# Shaping a minibinder against a cytochrome c family protein

A histidine, one of three clustered in a short stretch of chain, marks the site on our target, a cytochrome c family protein from an Alphaproteobacteria bacterium. Its ring can both stack against neighbours and form hydrogen bonds. What should a 79-residue minibinder offer such a surface? All structures and binding effects here are computed, not measured.

Target sequence: MVKLGENRYQDHCAGCHGWNLEGQVNWHKRDQDGYLPAPPHDETGHTWHHPDKLLFEMTKYGIQVLAGGDYKTRMPAYEGTLSDDDIVAVLSYIKSQWPDKVIQIHNEQINQ

Starting binder: MSEEARRLFRNLIRSARRQGFSPEELVAIAVYRGDEEIAEELRPELSEEAYERAREGVRREREEGEPFFAHAAFDEFEI

The predicted pose of the binder on its target:
Amino acid sequence: MVKLGENRYQDHCAGCHGWNLEGQVNWHKRDQDGYLPAPPHDETGHTWHHPDKLLFEMTKYGIQVLAGGDYKTRMPAYEGTLSDDDIVAVLSYIKSQWPDKVIQIHNEQINQ
Amino acid sequence: MSEEARRLFRNLIRSARRQGFSPEELVAIAVYRGDEEIAEELRPELSEEAYERAREGVRREREEGEPFFAHAAFDEFEI
């Protein structure tokens, strides 16, 4: 799972979110065109704030389905590009890179 | 909004509530998304004044471009 996830992350995610999950500079601030840069997927971002099910849904269906078509995002929906197993693998890889304390909080407090 | 989209949006609302979004913030998010069913489910958790404030804030944001927290609230879910 994590090994497959690392491969899929490198192929589909790292170009925007960073090879070390660091995200892009100034990721909290929308650019001139009104788009947020890709956030980190490590503990400094907000990926770990969300339960696994929601992370899966946001990755597969895209934030625009959840927020409505007016919401500006450059993050694509991955339905039709990555299989469900690929999405789970990517998310497992991302989570495996978090500090143990963050993984514990995510398991015990967020995934509820 | 489709049945699937509504189900997914309900999961987002649950996550936002767990993260400490107030009922007023949740109503604003629901109104922004256009989910009147969820907005009405939340209505009893607010005073009439708070409910109307949330709805008017979203209306002004959409129609007049006045900043309000509804659009920005979704930034937390941009991953």

That histidine is the target's H50, beside H46 and H49. The binder starts with its C-terminal residues against this cluster and the target's L54, L55 and M58. Its first helix lies along target E57, Y61 and L66, and its R33 reaches the backbone of target V65 and L66. Each trial makes substitutions in the best binder so far, called the reference.

## E4M/E76P

What does E4M/E76P do? It is predicted to be deleterious, and no reliable complex emerges. In the reference, binder E4 hydrogen-bonds to target Y61, while E76 lies against target H46 and H50 and bonds to H49. Methionine is a poor hydrogen-bonding partner, and proline lacks a backbone NH and may distort the helix. Either could be responsible.

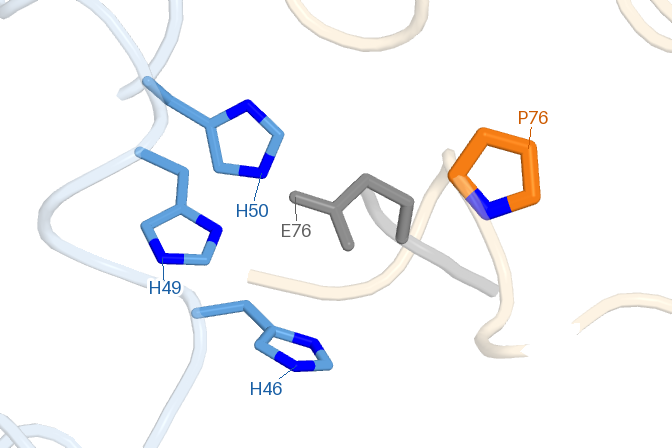
E76P beside target H46, H49 and H50, with the old side chain gray, the new one orange and target residues blue. In every panel, a dashed line is a polar contact in that particular model; the text goes by what most predictions agree on, which may be fewer bonds.

## N11D/R62K/E78H

How does N11D/R62K/E78H compare? It ranks higher and becomes the reference. In the binder's first helix, D11 trades a hydrogen bond to target E57 for a salt bridge with target K53, a plausible gain despite E57's like charge. Binder H78 keeps the glutamate's contacts with target L36 and T73 but loses a backbone bond to H46. Binder K62, like the arginine, only grazes target D70. No substitution can be credited alone.

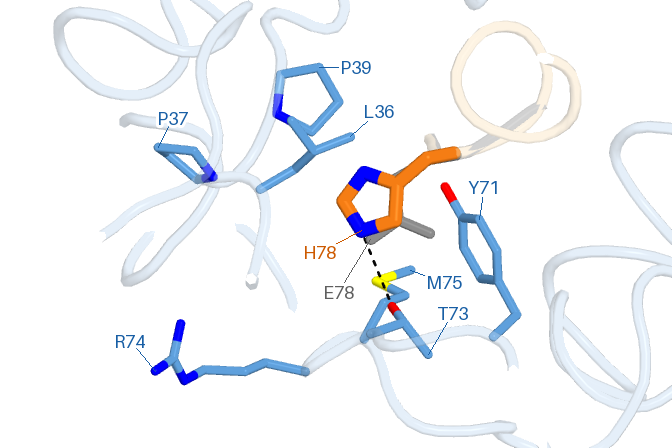
E78H among target L36, P37, P39, Y71, T73 and M75.

## E4R/R33A/E76H

Where does E4R/R33A/E76H land? It ranks far lower. Binder R4 gains a salt bridge with target E79 and rests on Y61, while binder H76 sits against target H46 and H49 without the glutamate's hydrogen bond to H49. Alanine at 33, in the second helix, gives up the bonds to the backbone of target V65 and L66 and most of the contact with A67 and G68. That looks the likeliest cost.

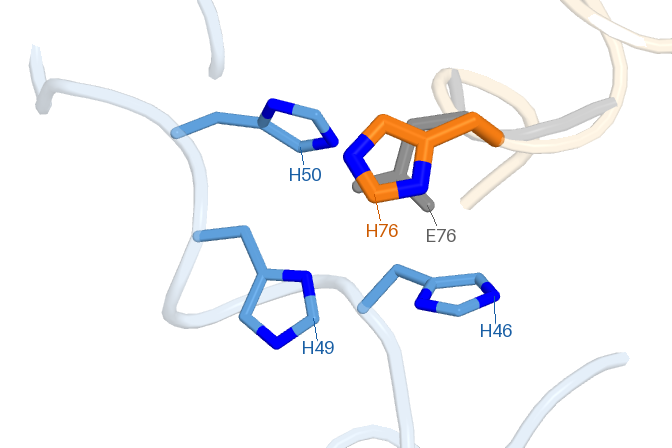
E76H with target H46, H49 and H50.

## R33A/E76H

And R33A/E76H by itself? It too is predicted to be strongly deleterious, now without a dependable binding pose. The same arginine and glutamate are removed, but there is no binder R4 to reach target E79. That salt bridge may have helped hold the previous variant in place.

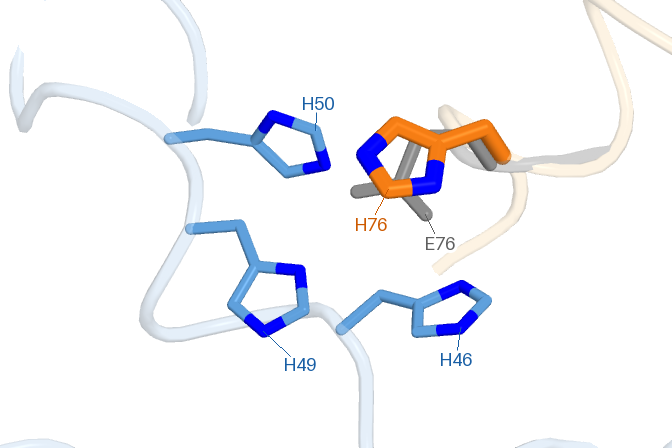
Target H46, H49 and H50 around E76H.

## F9G/D11N/Q19L

What follows from F9G/D11N/Q19L, all in the first helix? The variant ranks much lower, and its placement is uncertain. It gives up binder D11's salt bridge with target K53 and binder Q19's hydrogen bond to target H50. Binder F9 hardly reaches target L66, but glycine could weaken the helix itself.

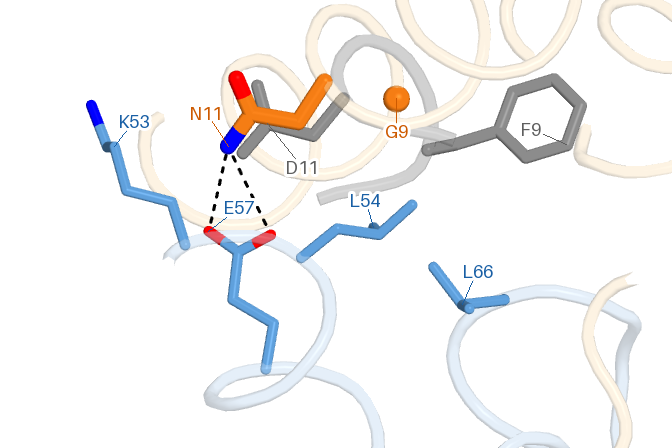
D11N and F9G near target K53, L54, E57 and L66.

## R33H/E76Y/F77L

How does the site take R33H/E76Y/F77L? The set is predicted to be strongly deleterious and yields no trustworthy complex. Histidine is probably too short to reproduce R33's bonds to the target backbone. Tyrosine adds bulk at the target's histidine cluster, and leucine removes the ring that binder F77 lays against target H50, L54 and M58.

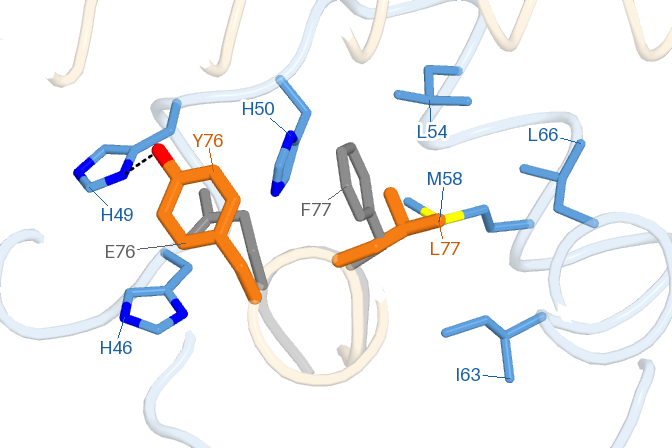
E76Y and F77L with target H46, H49, H50, L54 and M58.

## E4R/E76H

What about E4R/E76H? The pair is predicted to be beneficial and is carried forward. Binder R4 again lies along target Y61 and pairs with E79, which the original glutamate would repel. Binder H76 nestles against target H46 and H49 and keeps a backbone bond to H50. This design differs from the third trial's only in retaining R33, so R33A accounts for the large gap between them.

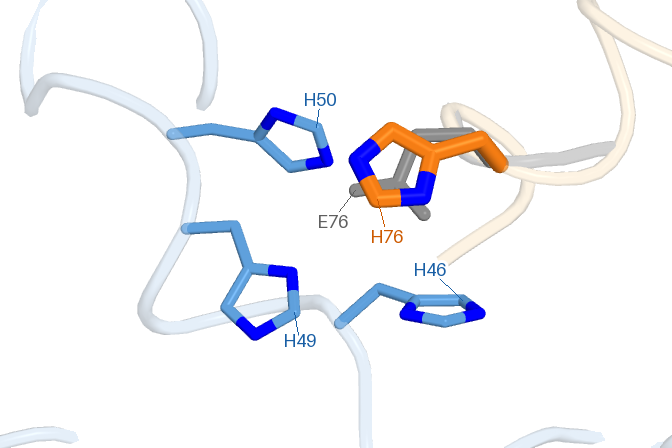
E76H next to target H46, H49 and H50.

## R4L/A5I/Q19N

What is the effect of R4L/A5I/Q19N? It ranks lower. Binder L4 still touches target Y61 but cannot pair with E79. The shorter binder N19 keeps a bond to the backbone of target H49 and loses the one to H50. New contacts, including binder I5 against target V65, apparently do not compensate.

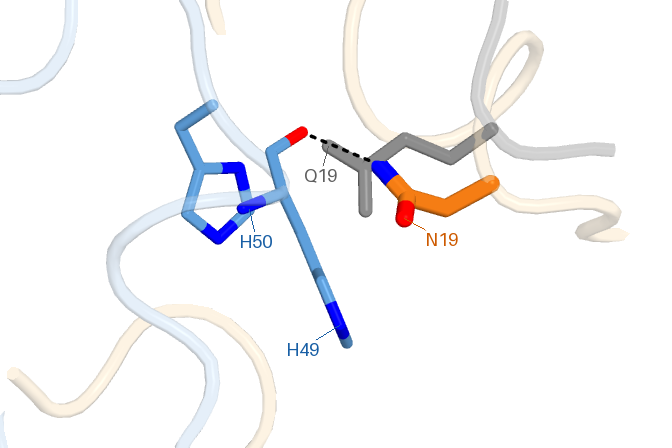
Q19N beside target H49 and H50.

## R4K/F9L/I79M

Which way does R4K/F9L/I79M move the design? It is predicted to be deleterious. Binder K4 keeps the charge and the contact with target Y61 but misses E79, suggesting that arginine's reach and shape matter. Binder L9 stays at the margin of target L66. At the binder's tip, M79 adds contacts with target H17, H41 and L55, so more contact does not ensure a better design.

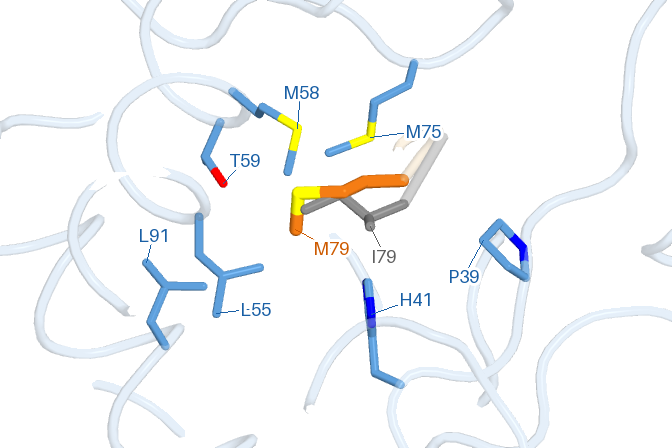
I79M among target P39, H41, L55, M58, T59 and M75.

## A5V/R33Y/I79R

How does A5V/R33Y/I79R fare? It ranks far lower, with no convincing arrangement on the target. Valine enlarges a residue that only skims target V65, and tyrosine cannot mimic R33's multiple hydrogen-bond donors. Binder R79 also brings a charge to where isoleucine met the nonpolar target M58. Their separate costs are unknown.

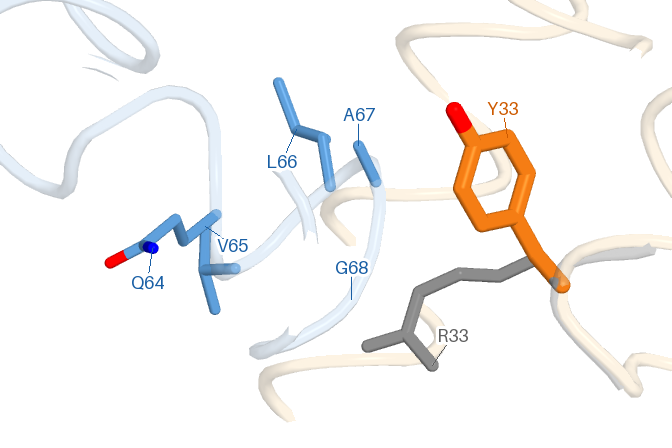
R33Y, laid onto the reference's pose, with target Q64, V65, L66, A67 and G68.

## L8I/R33A

What comes of L8I/R33A? It is predicted to be strongly deleterious. Binder I8 keeps leucine's contacts with target E57 and Y61 and adds L66, but binder A33 again leaves the target backbone unbonded. Extra nonpolar contact seems a poor exchange for those hydrogen bonds.

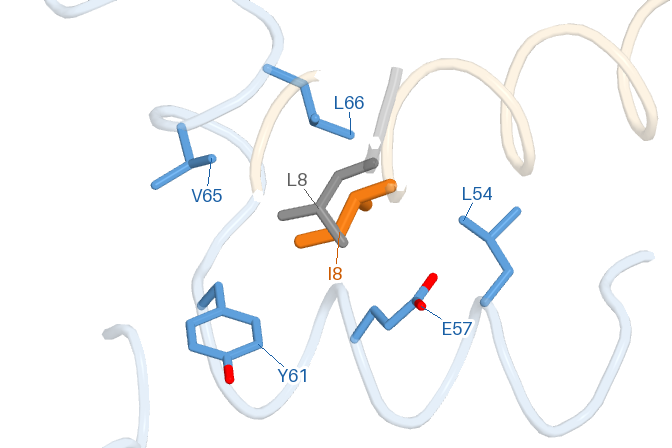
L8I with target L54, E57, Y61, V65 and L66.

## R33E/H76N/I79V

Where does R33E/H76N/I79V stand? It ranks well below the reference and cannot be placed reliably. Glutamate cannot donate hydrogen bonds to the target's backbone carbonyls as arginine can. Binder N76 also offers less surface to target H46 and H49, and binder V79 less to target M58.

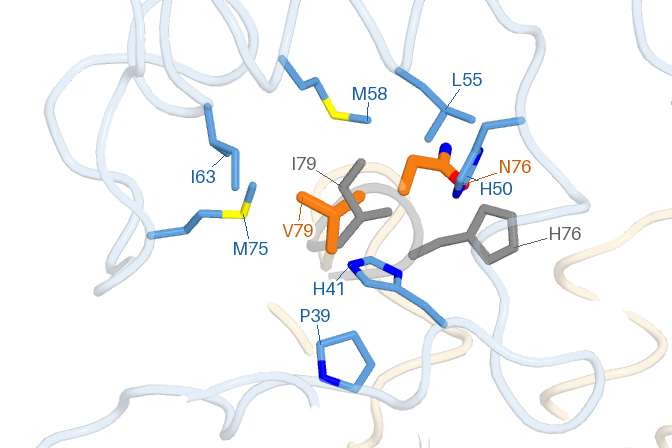
I79V and H76N near target P39, H41, H50, L55 and M58.

## R4D/L8K/D75L

What does the target make of R4D/L8K/D75L? The trio is predicted to be strongly deleterious, leaving the pose unresolved. Binder D4 would face target E79 with a like charge, and binder K8 puts a charge where leucine lay against target E57 and Y61. Leucine at 75 can form neither the aspartate's salt bridge with target R30 nor its hydrogen bond to target Y71.

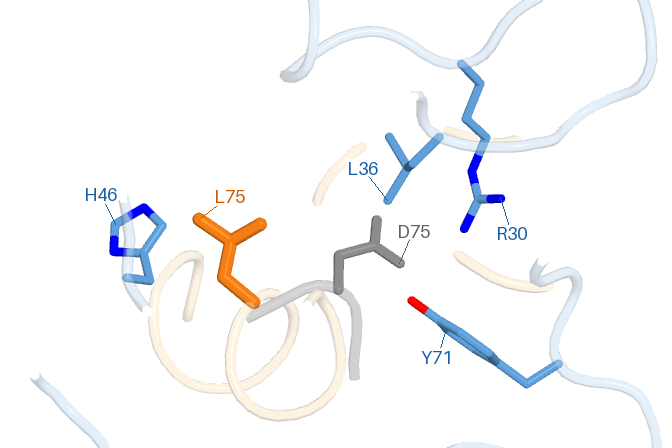
D75L beside target R30, L36, H46 and Y71.

## Q19L/F69L/H71I

What happens with Q19L/F69L/H71I? It ranks far higher and becomes the reference. The substituted residues' own contacts do not explain this. Binder L19 loses the hydrogen bonds to target H49 and H50, position 69 has no lasting target contact, and position 71 still only brushes target R30 and Y71.

Elsewhere, binder L8 and R33 settle against target L66, and binder K62 forms a salt bridge with target D70, so the binder may sit differently. Q19L also appeared in the fifth trial, which now points more toward F9G or D11N as the cause of that loss.

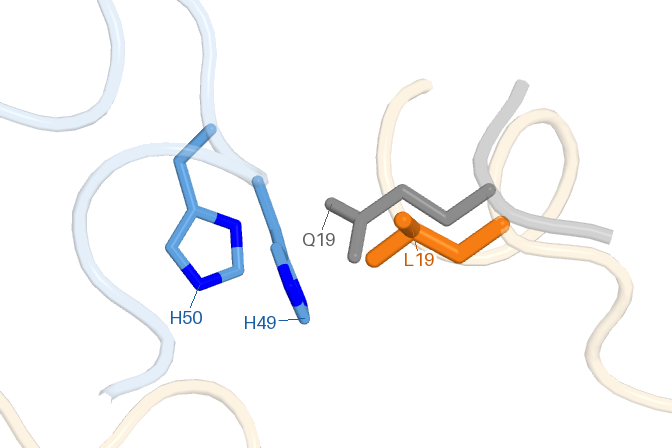
Q19L beside target H49 and H50.

## L8I/R33A on the updated reference

How does L8I/R33A behave on this background? It ranks lower, though less drastically than before. Binder I8 touches the same target residues as leucine, while A33 forfeits the backbone bonds to target V65 and L66. The salt bridge from binder R4 to target E79 disappears too. The reference seems better able to absorb the change, but still pays for it.

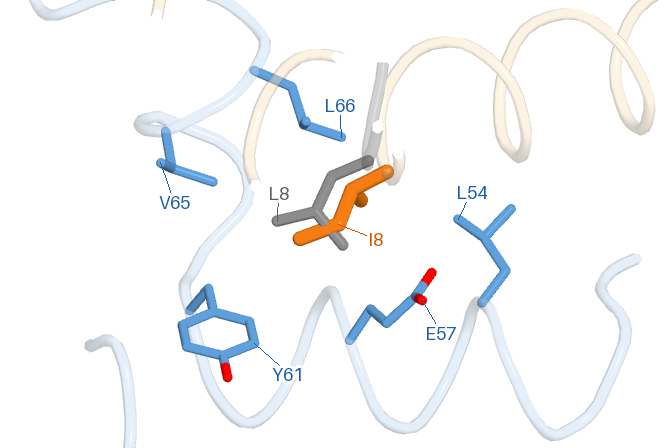
L8I among target L54, E57, Y61, V65 and L66.

## D11N/L12V/H76Y

What results from D11N/L12V/H76Y? It is predicted to be strongly deleterious, and no credible complex forms. Binder N11 lacks the charge to pair with target K53, and V12 has less reach toward target L66. Tyrosine may crowd the spot where binder H76 fits against target H46 and bonds to H49.

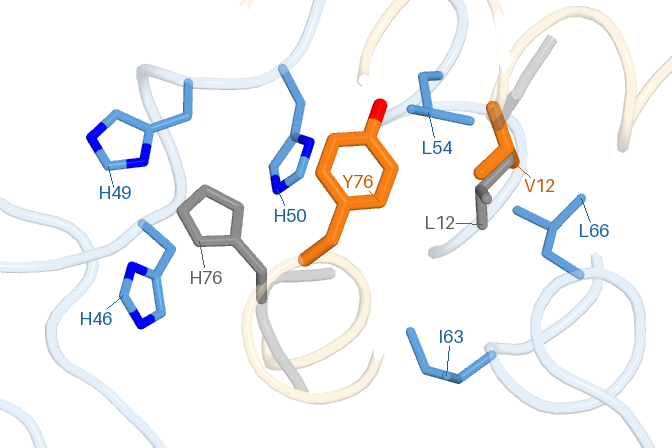
H76Y and L12V with target H46, H49, H50, L54, I63 and L66.

## S15E/K62H/F77I

How does S15E/K62H/F77I measure up? It ranks much lower. Binder E15 places a charge against the nonpolar target P51 and L54, and binder H62 reduces the salt bridge with target D70 to a hydrogen bond. Binder I77 still meets target H50 and M58 but loses L54, while its neighbour H76 lets go of target H49. The flat phenyl ring may suit this patch better than a branched side chain.

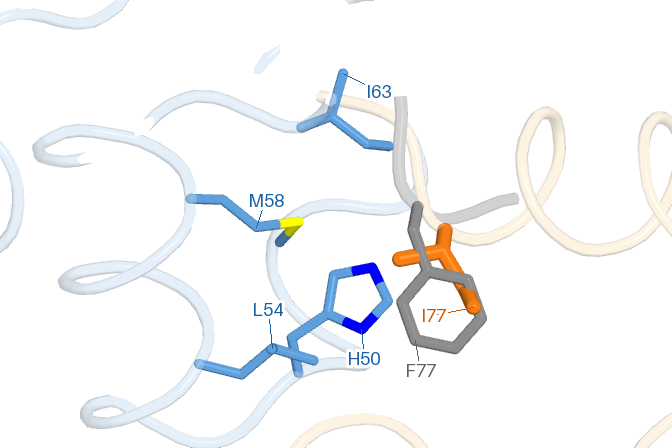
F77I with target H50, L54, M58 and I63.

## The resulting design

The best design comes from the fourteenth trial and carries E4R/N11D/Q19L/R62K/F69L/H71I/E76H/E78H. It ranks far higher than the start, and its interface is predicted with confidence.

Final binder: MSERARRLFRDLIRSARRLGFSPEELVAIAVYRGDEEIAEELRPELSEEAYERAREGVRREKEEGEPFLAIAAFDHFHI

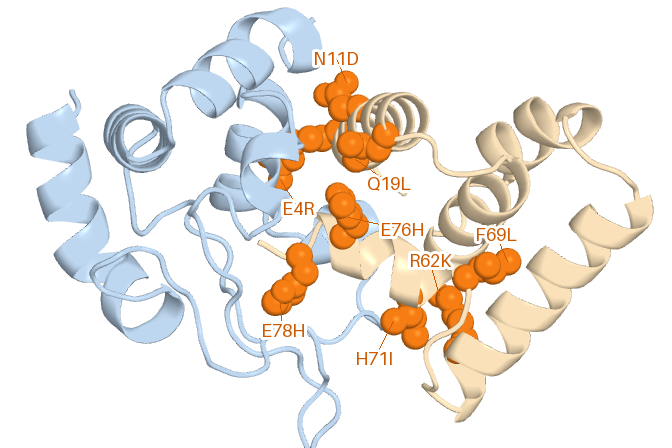
The whole final complex, with the target pale blue, the binder pale orange and side chains that differ from the start as orange spheres.

## What this target wants

Most clearly, the predictions favor arginine at binder position 33, bonded to the backbone of target V65 and L66. Every variant replacing it ranks lower, and alanine's cost is isolated by direct comparison.

The other preferences rest on grouped substitutions. The predictions favor complementary charges: binder R4 with target E79, D11 with target K53, K62 with target D70, and D75 with target R30. They favor leucines at binder 8 and 12 against target L66. Near the C-terminus, they retain binder F74 against target A67 and Y71, H76 at the histidine cluster, F77 against target H50, L54 and M58, H78 by target L36 and T73, and I79 against target M58. Nonpolar residues at binder 19, 69 and 71 are favored as a set, although they make little direct contact.

The predictions argue against glycine or proline in the contacting helices, charges on nonpolar patches, tyrosine at 76, aliphatic replacements for F77, and giving up salt bridges for extra nonpolar contact.